# Side-chain replacements in a minibinder designed against dUTP diphosphatase

The target was dUTP diphosphatase.

Target sequence: MPSGRKNQIPVVLEEYLDGFGNARMPIRAHSDDAGFDLFVARETLVPAHGFADVPSGVRMQLPNGYWGMLTGRSSTIRKRGLLVVQGIIDTGYTGELFSAVWNLTDKPVLIEEGDRVAQLIILPNSTQQSVLRRSDGLGDTKRGSNGFGSSGR

Starting binder sequence: MREKFEELREEIEEDLEEAEREGDKDAAAVLEFLIKAADEVLDDPGISRETLKRVYRRVYALYQFAVEYGIDPDDVAELLEILAELMRRMQ

Backbone model:
């Protein structure tokens, strides 16, 4: 059985019959990138301190046992003041991927067709193979209940 | 045609100054984007039909935003009409 075989993920690109869009295949700009960059399919203005769904024009069918995390690229927040709300793409979802974008600035921001504001990370679905069991107690661990920078943070 | 773009650009700039005086950040942003769109056409005397269509789509997105958020769309609508006429002449 060959090891290292890559998943084949079918992708359908939206055809914009009204002429007001252009869907493109997601890409990994570098071979070691964690995610696929999504291209913006339509010009979208995001109101100041407001929210918009930014279309990708991409539909895909994730393999069984996988889910997708849609999240912002580093430059989206640092250079543009735009926060991409993290999206969970379940295996069975075959609708268009939208980037839910919050504008943190004091004026509208134009997101142009062809911009890359979001990326999709494809992850194994370990939750699917897990069952929660109620318990009266938990075992000891080195961390225990220490969290949130308990050492003085 | 260039003269029409230049006249409209001056009108947009006047409206932008008014929006800034009134503190209307949403209107000011739309008008700033509209000026950039007009300048893209003005600065390219050999503009292709494909580029003009892209500018038209951008201005149409500005129009949709203006209508949705209650911003006066007159300058945007005027640029759309001029762009549409220019595209018809390039057939």
């Amino acid at each position: 059985m060959p090891s290292g075989r890559k998943n084949q993920i079918p992708v359908v690109l939206e055809e914009y019959l009204d002429g007001f869009g252009n869907a493109r295949m997601p890409i990994r700009a570098h071979s070691d990138d964690a995610g696929f960059d999504l291209f913006v399919a339509r010009e979208t203005l995001v109101p100041a301190h407001g929210f918009a769904d930014v279309p990708s024009g991409v539909r895909m069918q994730l393999p069984n046992g996988y889910w997708g995390m849609l999240t912002g690229r580093s430059s989206t927040i640092r250079k543009r003041g735009l926060l991409v709300v993290q999206g969970i793409i379940d295996t069975g979802y075959t609708g268009e991927l939208f980037s839910a974008v919050w504008n943190l600035t004091d004026k509208p921001v134009l997101i142009e067709e062809g911009d890359r504001v979001a990326q999709l990370i494809i992850l194994p679905n370990s939750t699917q193979q897990s069952v929660l069991r109620r318990s009266d107690g938990l075992g000891d661990t080195k961390r225990g209940s220490n969290g949130f920078g308990s050492s003085g943070r | 045609m260039r003269e029409k773009f230049e006249e409209l650009r001056e009108e947009i700039e006047e409206d932008l100054e008014e929006a800034e005086r009134e503190g209307d950040k949403d209107a000011a942003a739309v008008l700033e984007f509209l000026i950039k769109a007009a300048d893209e056409v003005l600065d390219d005397p050999g503009i292709s039909r494909e580029t003009l269509k892209r500018v038209y789509r951008r201005v149409y997105a500005l129009y949709q935003f203006a209508v949705e958020y209650g911003i006066d769309p007159d300058d945007v609508a005027e640029l759309l009409e001029i762009l549409a006429e220019l595209m018809r002449r390039m057939q």

All structures and effects on binding described here were computed from a model's assessment of the interface, and none was measured.

## Binder helices 2 and 3 around target Pro108 and Leu110

Predicted binding for the Lys25Tyr variant was stronger than for the starting design. In helix 2 of the binder, Lys25 had only grazed the target loop residues Asp106 and Pro108, and Tyr25 kept just a marginal contact with Pro108. An aromatic ring can be a good partner for proline, but so light a contact did not clearly explain the gain. This variant became the best design so far, and Tyr25 was carried forward.

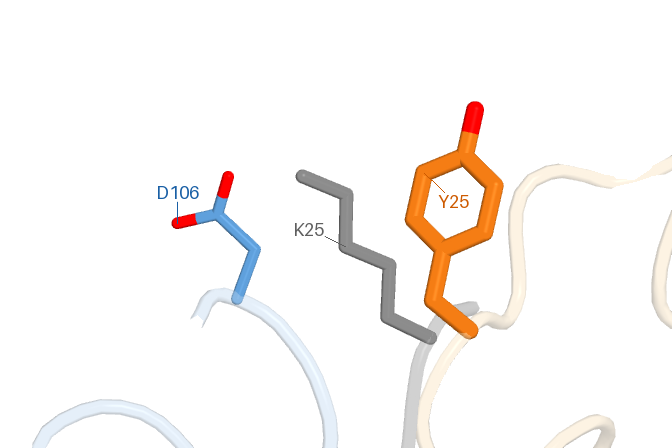
The Lys25Tyr replacement is shown near target Asp106, with the old side chain in gray, the new one in orange and the target in blue. Throughout, dashed lines are the polar contacts of just the one model drawn; the text follows the consensus of the predictions, so the two can differ.

According to the model, Arg58Met likely weakened binding greatly relative to the best design so far. Arg58, in binder helix 3, had formed salt bridges with target Glu43 and Glu112 while lying against those residues and Leu110. With methionine, the binder could not be placed on the target with confidence. Methionine is long and flexible like arginine but carries no charge, which suggested that this acidic patch needed a positive partner as well as a surface to rest against. Arg58 was retained.

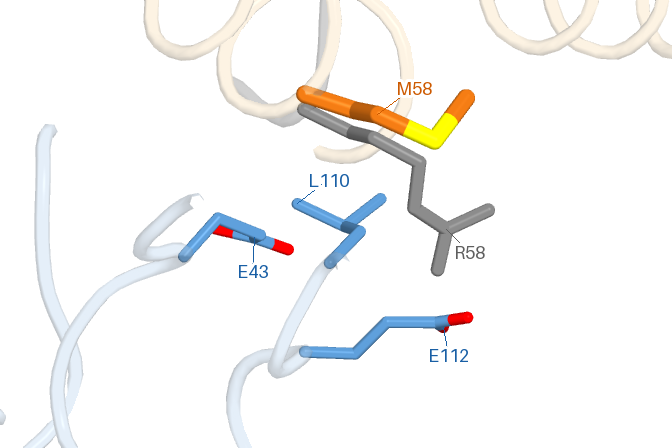
The Arg58Met replacement is shown with target Glu43, Leu110 and Glu112.

Once Phe33Ser was made, the modelled interaction with the target was severely undermined. Phe33 had projected from binder helix 2 onto Leu110, in a target strand, whereas the serine variant had no reliable bound arrangement. A small hydroxyl-bearing side chain offers little to a leucine, so the loss probably reflected the removal of hydrophobic surface. The replacement was discarded.

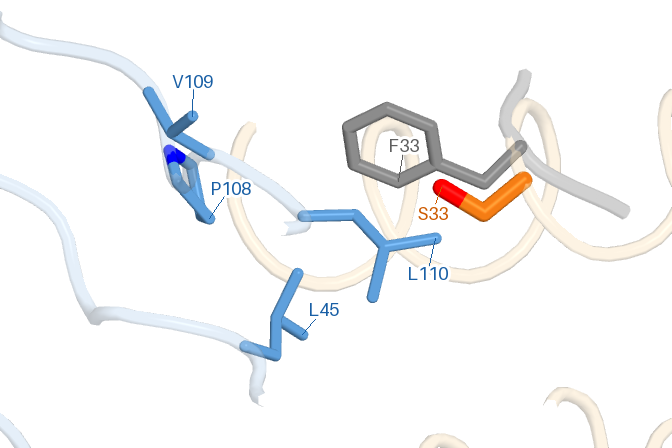
The Phe33Ser replacement is shown with target Leu45, Pro108, Val109 and Leu110.

The computed outcome for Phe65Met together with Tyr69Val, compared with the best design so far, was a large loss. Both positions lay in binder helix 3, where Phe65 had covered target Leu45, Pro47 and Pro108, and Tyr69 had rested on Pro47. The model gave no dependable complex for the variant. Flat aromatic faces pack well against proline rings, and a flexible methionine and a short valine may have been poor substitutes. The effect could not be divided between the replacements, and neither was kept.

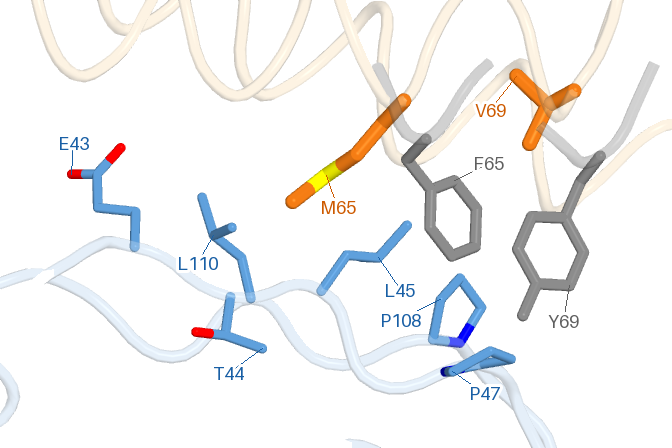
The Phe65Met and Tyr69Val replacements are shown with target Glu43, Thr44, Leu45, Pro47, Pro108 and Leu110.

As a result of Phe33Leu, predicted affinity was lost relative to the best design so far. Where the phenylalanine had packed against target Leu110, the leucine only brushed Leu45 and Leu110. Binder Arg58 also ceased to pack against target Glu112. The penalty was smaller than with serine, consistent with leucine preserving the hydrophobic character of the position while lacking the reach and breadth of the ring. Phe33 stayed in place.

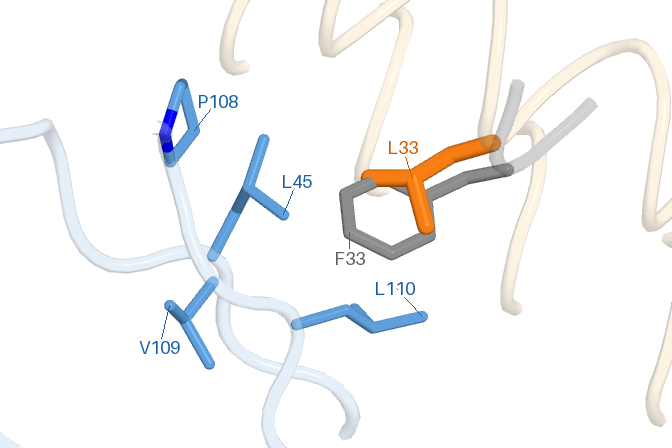
The Phe33Leu replacement is shown with target Leu45, Pro108, Val109 and Leu110.

## The span from target Phe20 to Leu45

When Tyr60Leu was introduced, computed affinity fell far below that of the best design so far. Tyr60, in binder helix 3, had lain against Phe20 in a target loop, a residue also contacted by binder Tyr56 and Arg57 in the starting design. The leucine variant yielded no trustworthy binding geometry. Hydrophobicity alone therefore appeared insufficient at this position, and the size or aromatic character of tyrosine probably mattered for engaging the phenylalanine ring. Tyr60 was retained.

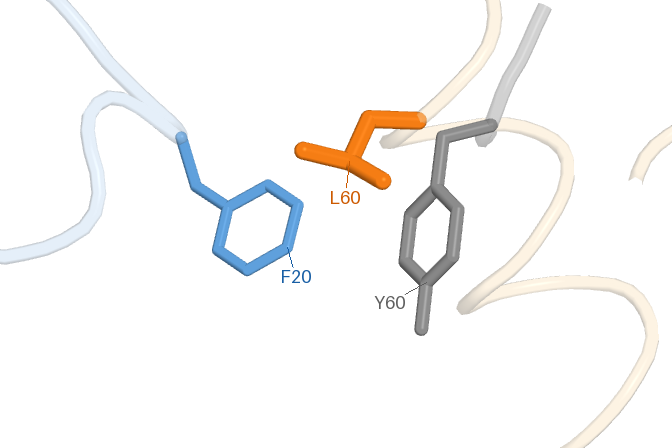
The Tyr60Leu replacement is shown with target Phe20.

Predicted binding for the Leu62Met variant was much weaker than for the best design so far. Leu62, in binder helix 3, had met the target strand residue Leu45, but with methionine the position of the binder became uncertain. Because both side chains are nonpolar, the result pointed to shape. The longer, unbranched methionine may have fitted poorly against Leu45 or been more costly to hold in one conformation. It was not carried forward.

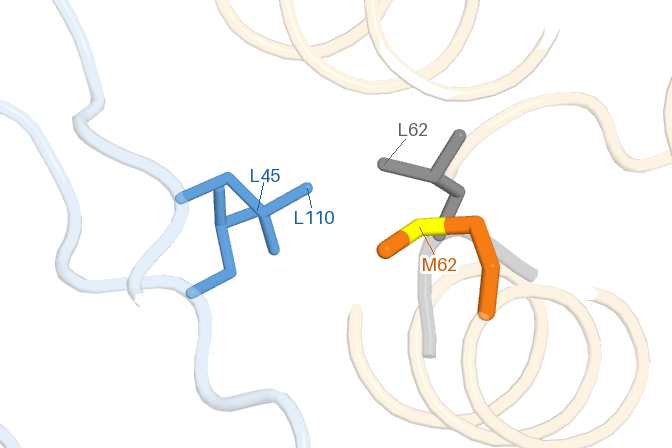
The Leu62Met replacement is shown with target Leu45 and Leu110.

The model indicated that Glu32Tyr combined with Arg57His likely diminished binding relative to the best design so far. In binder helix 2, Glu32 had made no consistent target contact, and Tyr32 reached Pro108. In helix 3, His57 still lay against target Phe20 but lacked the salt bridge that Arg57 had made with target Glu113.

The binder also shifted on the target. Its Ala29 gained contact with target Pro47, while its Arg58 stopped packing against Glu43 and Glu112 and its Phe65 came away from Pro108. Histidine is shorter than arginine and mostly neutral, so the missing charge pair was a plausible cause, although the new tyrosine could also have displaced the binder. Neither replacement was tested alone, and both were dropped.

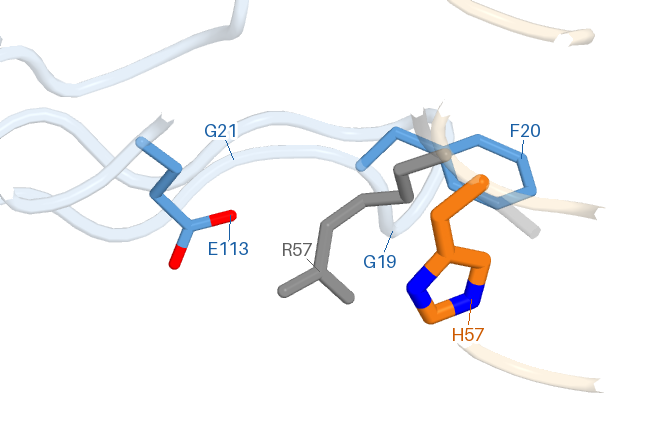
The Arg57His replacement is shown with target Gly19, Phe20, Gly21 and Glu113.

## The target strands at Leu45 and Leu110 and their margins

With Phe33Glu in place, the predicted interaction was far weaker than in the best design so far. The ring that had covered target Leu110 was gone, and the model no longer settled on a bound orientation. Glutamate would have brought a carboxylate to a nonpolar surface, where shedding its water is costly. Taken with the serine and leucine variants, this suggested that binder position 33 needed both bulk and hydrophobicity. Phenylalanine was again kept.

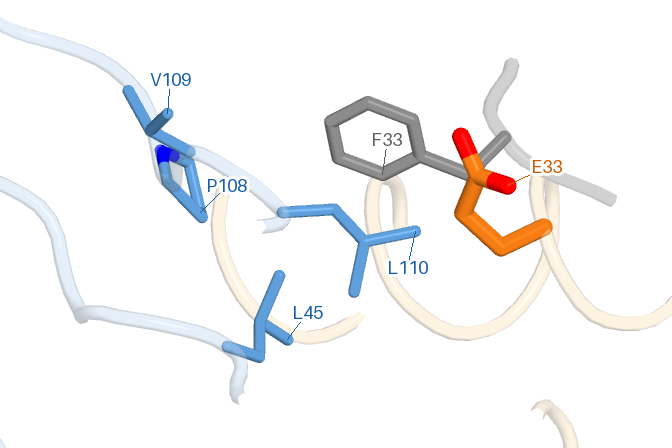
The Phe33Glu replacement is shown with target Leu45, Pro108, Val109 and Leu110.

For Leu62Val, the computed outcome against the best design so far was a loss. Leu62 had packed against target Leu45, whereas Val62 made no persistent contact with the target, and binder Arg58 lost its packing against target Glu112. Valine is branched and nonpolar but one carbon smaller than leucine, and it was probably too short to span the gap to the strand. The replacement was not adopted.

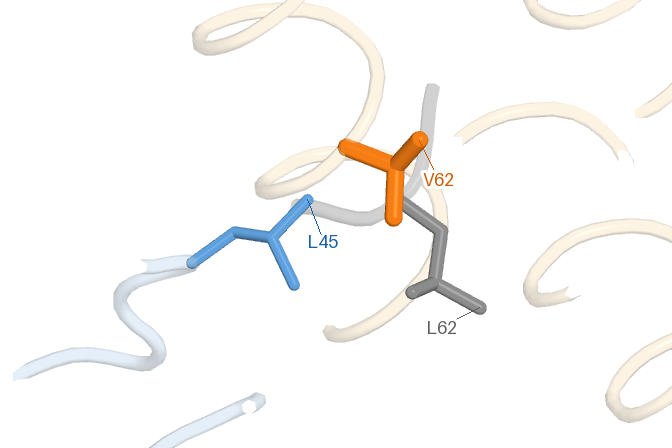
The Leu62Val replacement is shown with target Leu45.

As a result of Leu62Ile, a large amount of predicted affinity was gained over the best design so far. Ile62 packed against target Leu45 just as Leu62 had, so the contact partner alone did not account for the difference. Isoleucine has the volume of leucine but branches closer to the backbone. It may have filled the space more snugly, with more reach than valine and less flexibility than methionine. This variant, carrying Tyr25 and Ile62, became the best design so far.

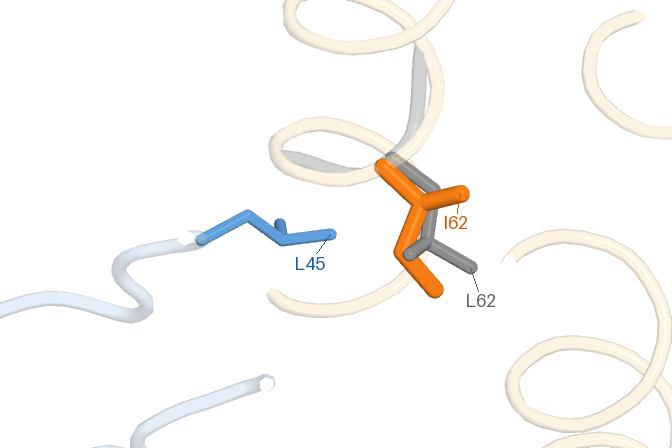
The Leu62Ile replacement is shown with target Leu45.

When Ala61Thr was put into that design, modelled affinity fell sharply. Ala61, in binder helix 3, had sat against target Glu43, and Thr61 kept this contact and added a hydrogen bond to the same residue. Elsewhere, however, binder Phe33 lost its packing against target Val109, and binder Ile62 lost its packing against target Leu45. The larger, branched threonine may have held the binder away from the strands, at a cost that the hydrogen bond did not repay. Ala61 was retained.

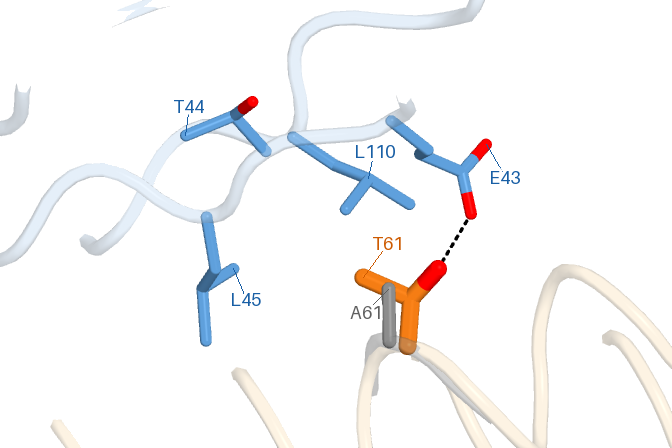
The Ala61Thr replacement is shown with target Glu43, Thr44, Leu45 and Leu110.

Binding for the variant with Val30Leu and Lys53Ala was predicted to be stronger than for the best design so far. Val30, in binder helix 2, had made no lasting target contact, while the longer Leu30 came into light contact with target Leu45 and Pro108. Position 53, in helix 3, had no regular contact with the target as either lysine or alanine. Leucine may have extended the hydrophobic patch, and both new residues are favorable in helices, but their contributions were not separated. Both joined Tyr25 and Ile62 in the new best design so far.

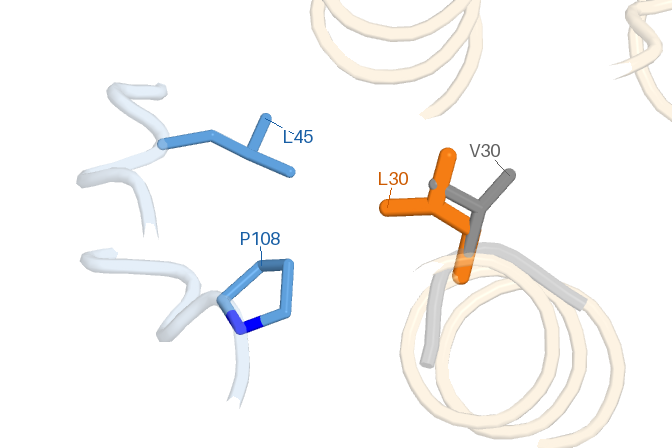
The Val30Leu replacement is shown with target Leu45 and Pro108.

## The target-facing side of binder helix 3

By the model's estimate, Arg58Pro together with Phe65Met likely left binding far weaker than in the best design so far. Arg58 had paired with target Glu43 and Glu112 and rested against Glu43 and Leu110, and Phe65 had covered target Leu45, Pro47 and Pro108. No convincing complex was obtained for the variant. Proline removed the positive charge and, lacking a backbone amide hydrogen, may also have distorted the helix, while methionine removed an aromatic face. Phe65Met was never examined alone, so its own cost remained unknown. Neither replacement was kept.

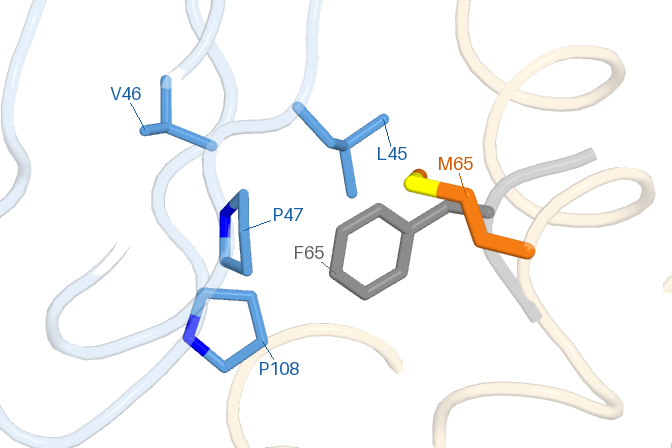
The Phe65Met replacement is shown with target Leu45, Val46, Pro47 and Pro108, with the variant superimposed on the earlier design's pose.

Once Ile62Ala was made, the computed interaction was greatly weakened relative to the best design so far. Ile62 had packed against target Leu45, and the alanine variant could not be positioned reliably. A methyl group probably left a gap beside the strand, in keeping with the loss of contact seen with valine. Ile62 was retained.

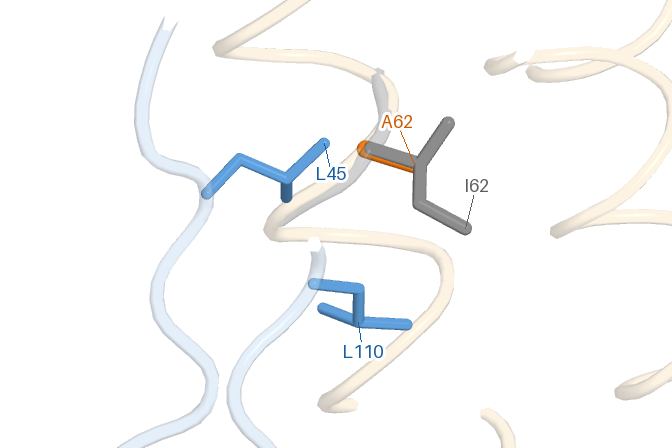
The Ile62Ala replacement is shown with target Leu45 and Leu110, with the variant superimposed on the earlier design's pose.

The predicted outcome for Tyr60Gln, with the best design so far as the reference, was a large loss. Gln60 still lay against target Phe20, as Tyr60 had, so the mere presence of a contact did not explain the result. A flexible, polar amide is probably a poorer partner for phenylalanine than another ring. The large loss with leucine supported the same inference, that the position favored an aromatic side chain. Tyr60 was kept.

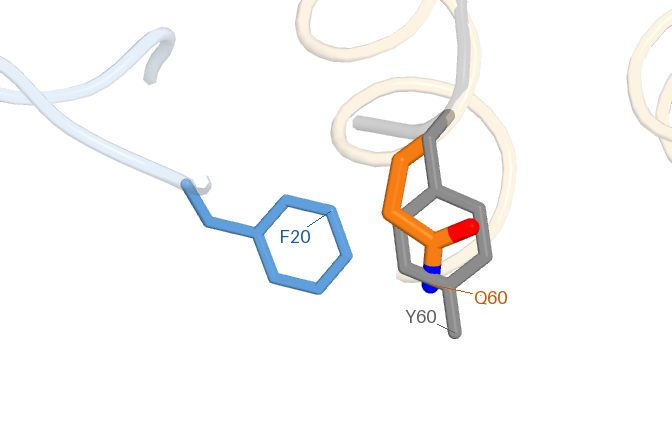
The Tyr60Gln replacement is shown with target Phe20.

## The interface as a whole

The best design overall carried Lys25Tyr, Val30Leu, Lys53Ala and Leu62Ile. It was predicted to bind far better than the starting design, and its interface was modelled with confidence.

Final binder sequence: MREKFEELREEIEEDLEEAEREGDYDAAALLEFLIKAADEVLDDPGISRETLARVYRRVYAIYQFAVEYGIDPDDVAELLEILAELMRRMQ

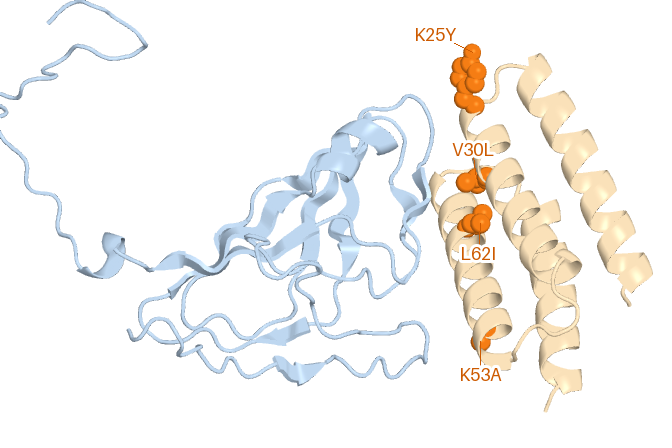
The final complex is shown with the target in pale blue, the binder in pale orange and the side chains that differ from the starting design as orange spheres.

The predictions favored a closely fitted nonpolar surface over the target's strands and neighboring prolines. In the final design, binder Phe33 covered target Leu45, Pro108, Val109 and Leu110, and binder Ile62 met Leu45. Position 33 did best with a large hydrophobic ring, and position 62 with isoleucine, followed by leucine. Binder Phe65 lay over target Leu45, Pro47 and Pro108, and binder Tyr69 over Pro47, although the case for these rings rested on combined replacements. Binder Asp26 and Ala29 also bordered Pro108. At the periphery, the model preferred Tyr25 and the pairing of Leu30 with Ala53.

Around this patch, the predictions favored aromatic residues for target Phe20 and long, positive side chains for the target's glutamates. Binder Tyr56, Arg57 and Tyr60 gathered at Phe20, and neither alternative to Tyr60 was tolerated. Binder Arg58 formed salt bridges with Glu43 and Glu112, and binder Arg57 with Glu113, which binder Arg54 also contacted.

The changes to avoid, according to the model, were removing the charge at binder position 58, placing a smaller or polar residue at 33, giving up the ring at 60, and using a shorter or unbranched side chain at 62. Position 61 was better left as a small alanine, since the hydrogen bond offered by threonine came with a loss of hydrophobic packing and much weaker predicted binding.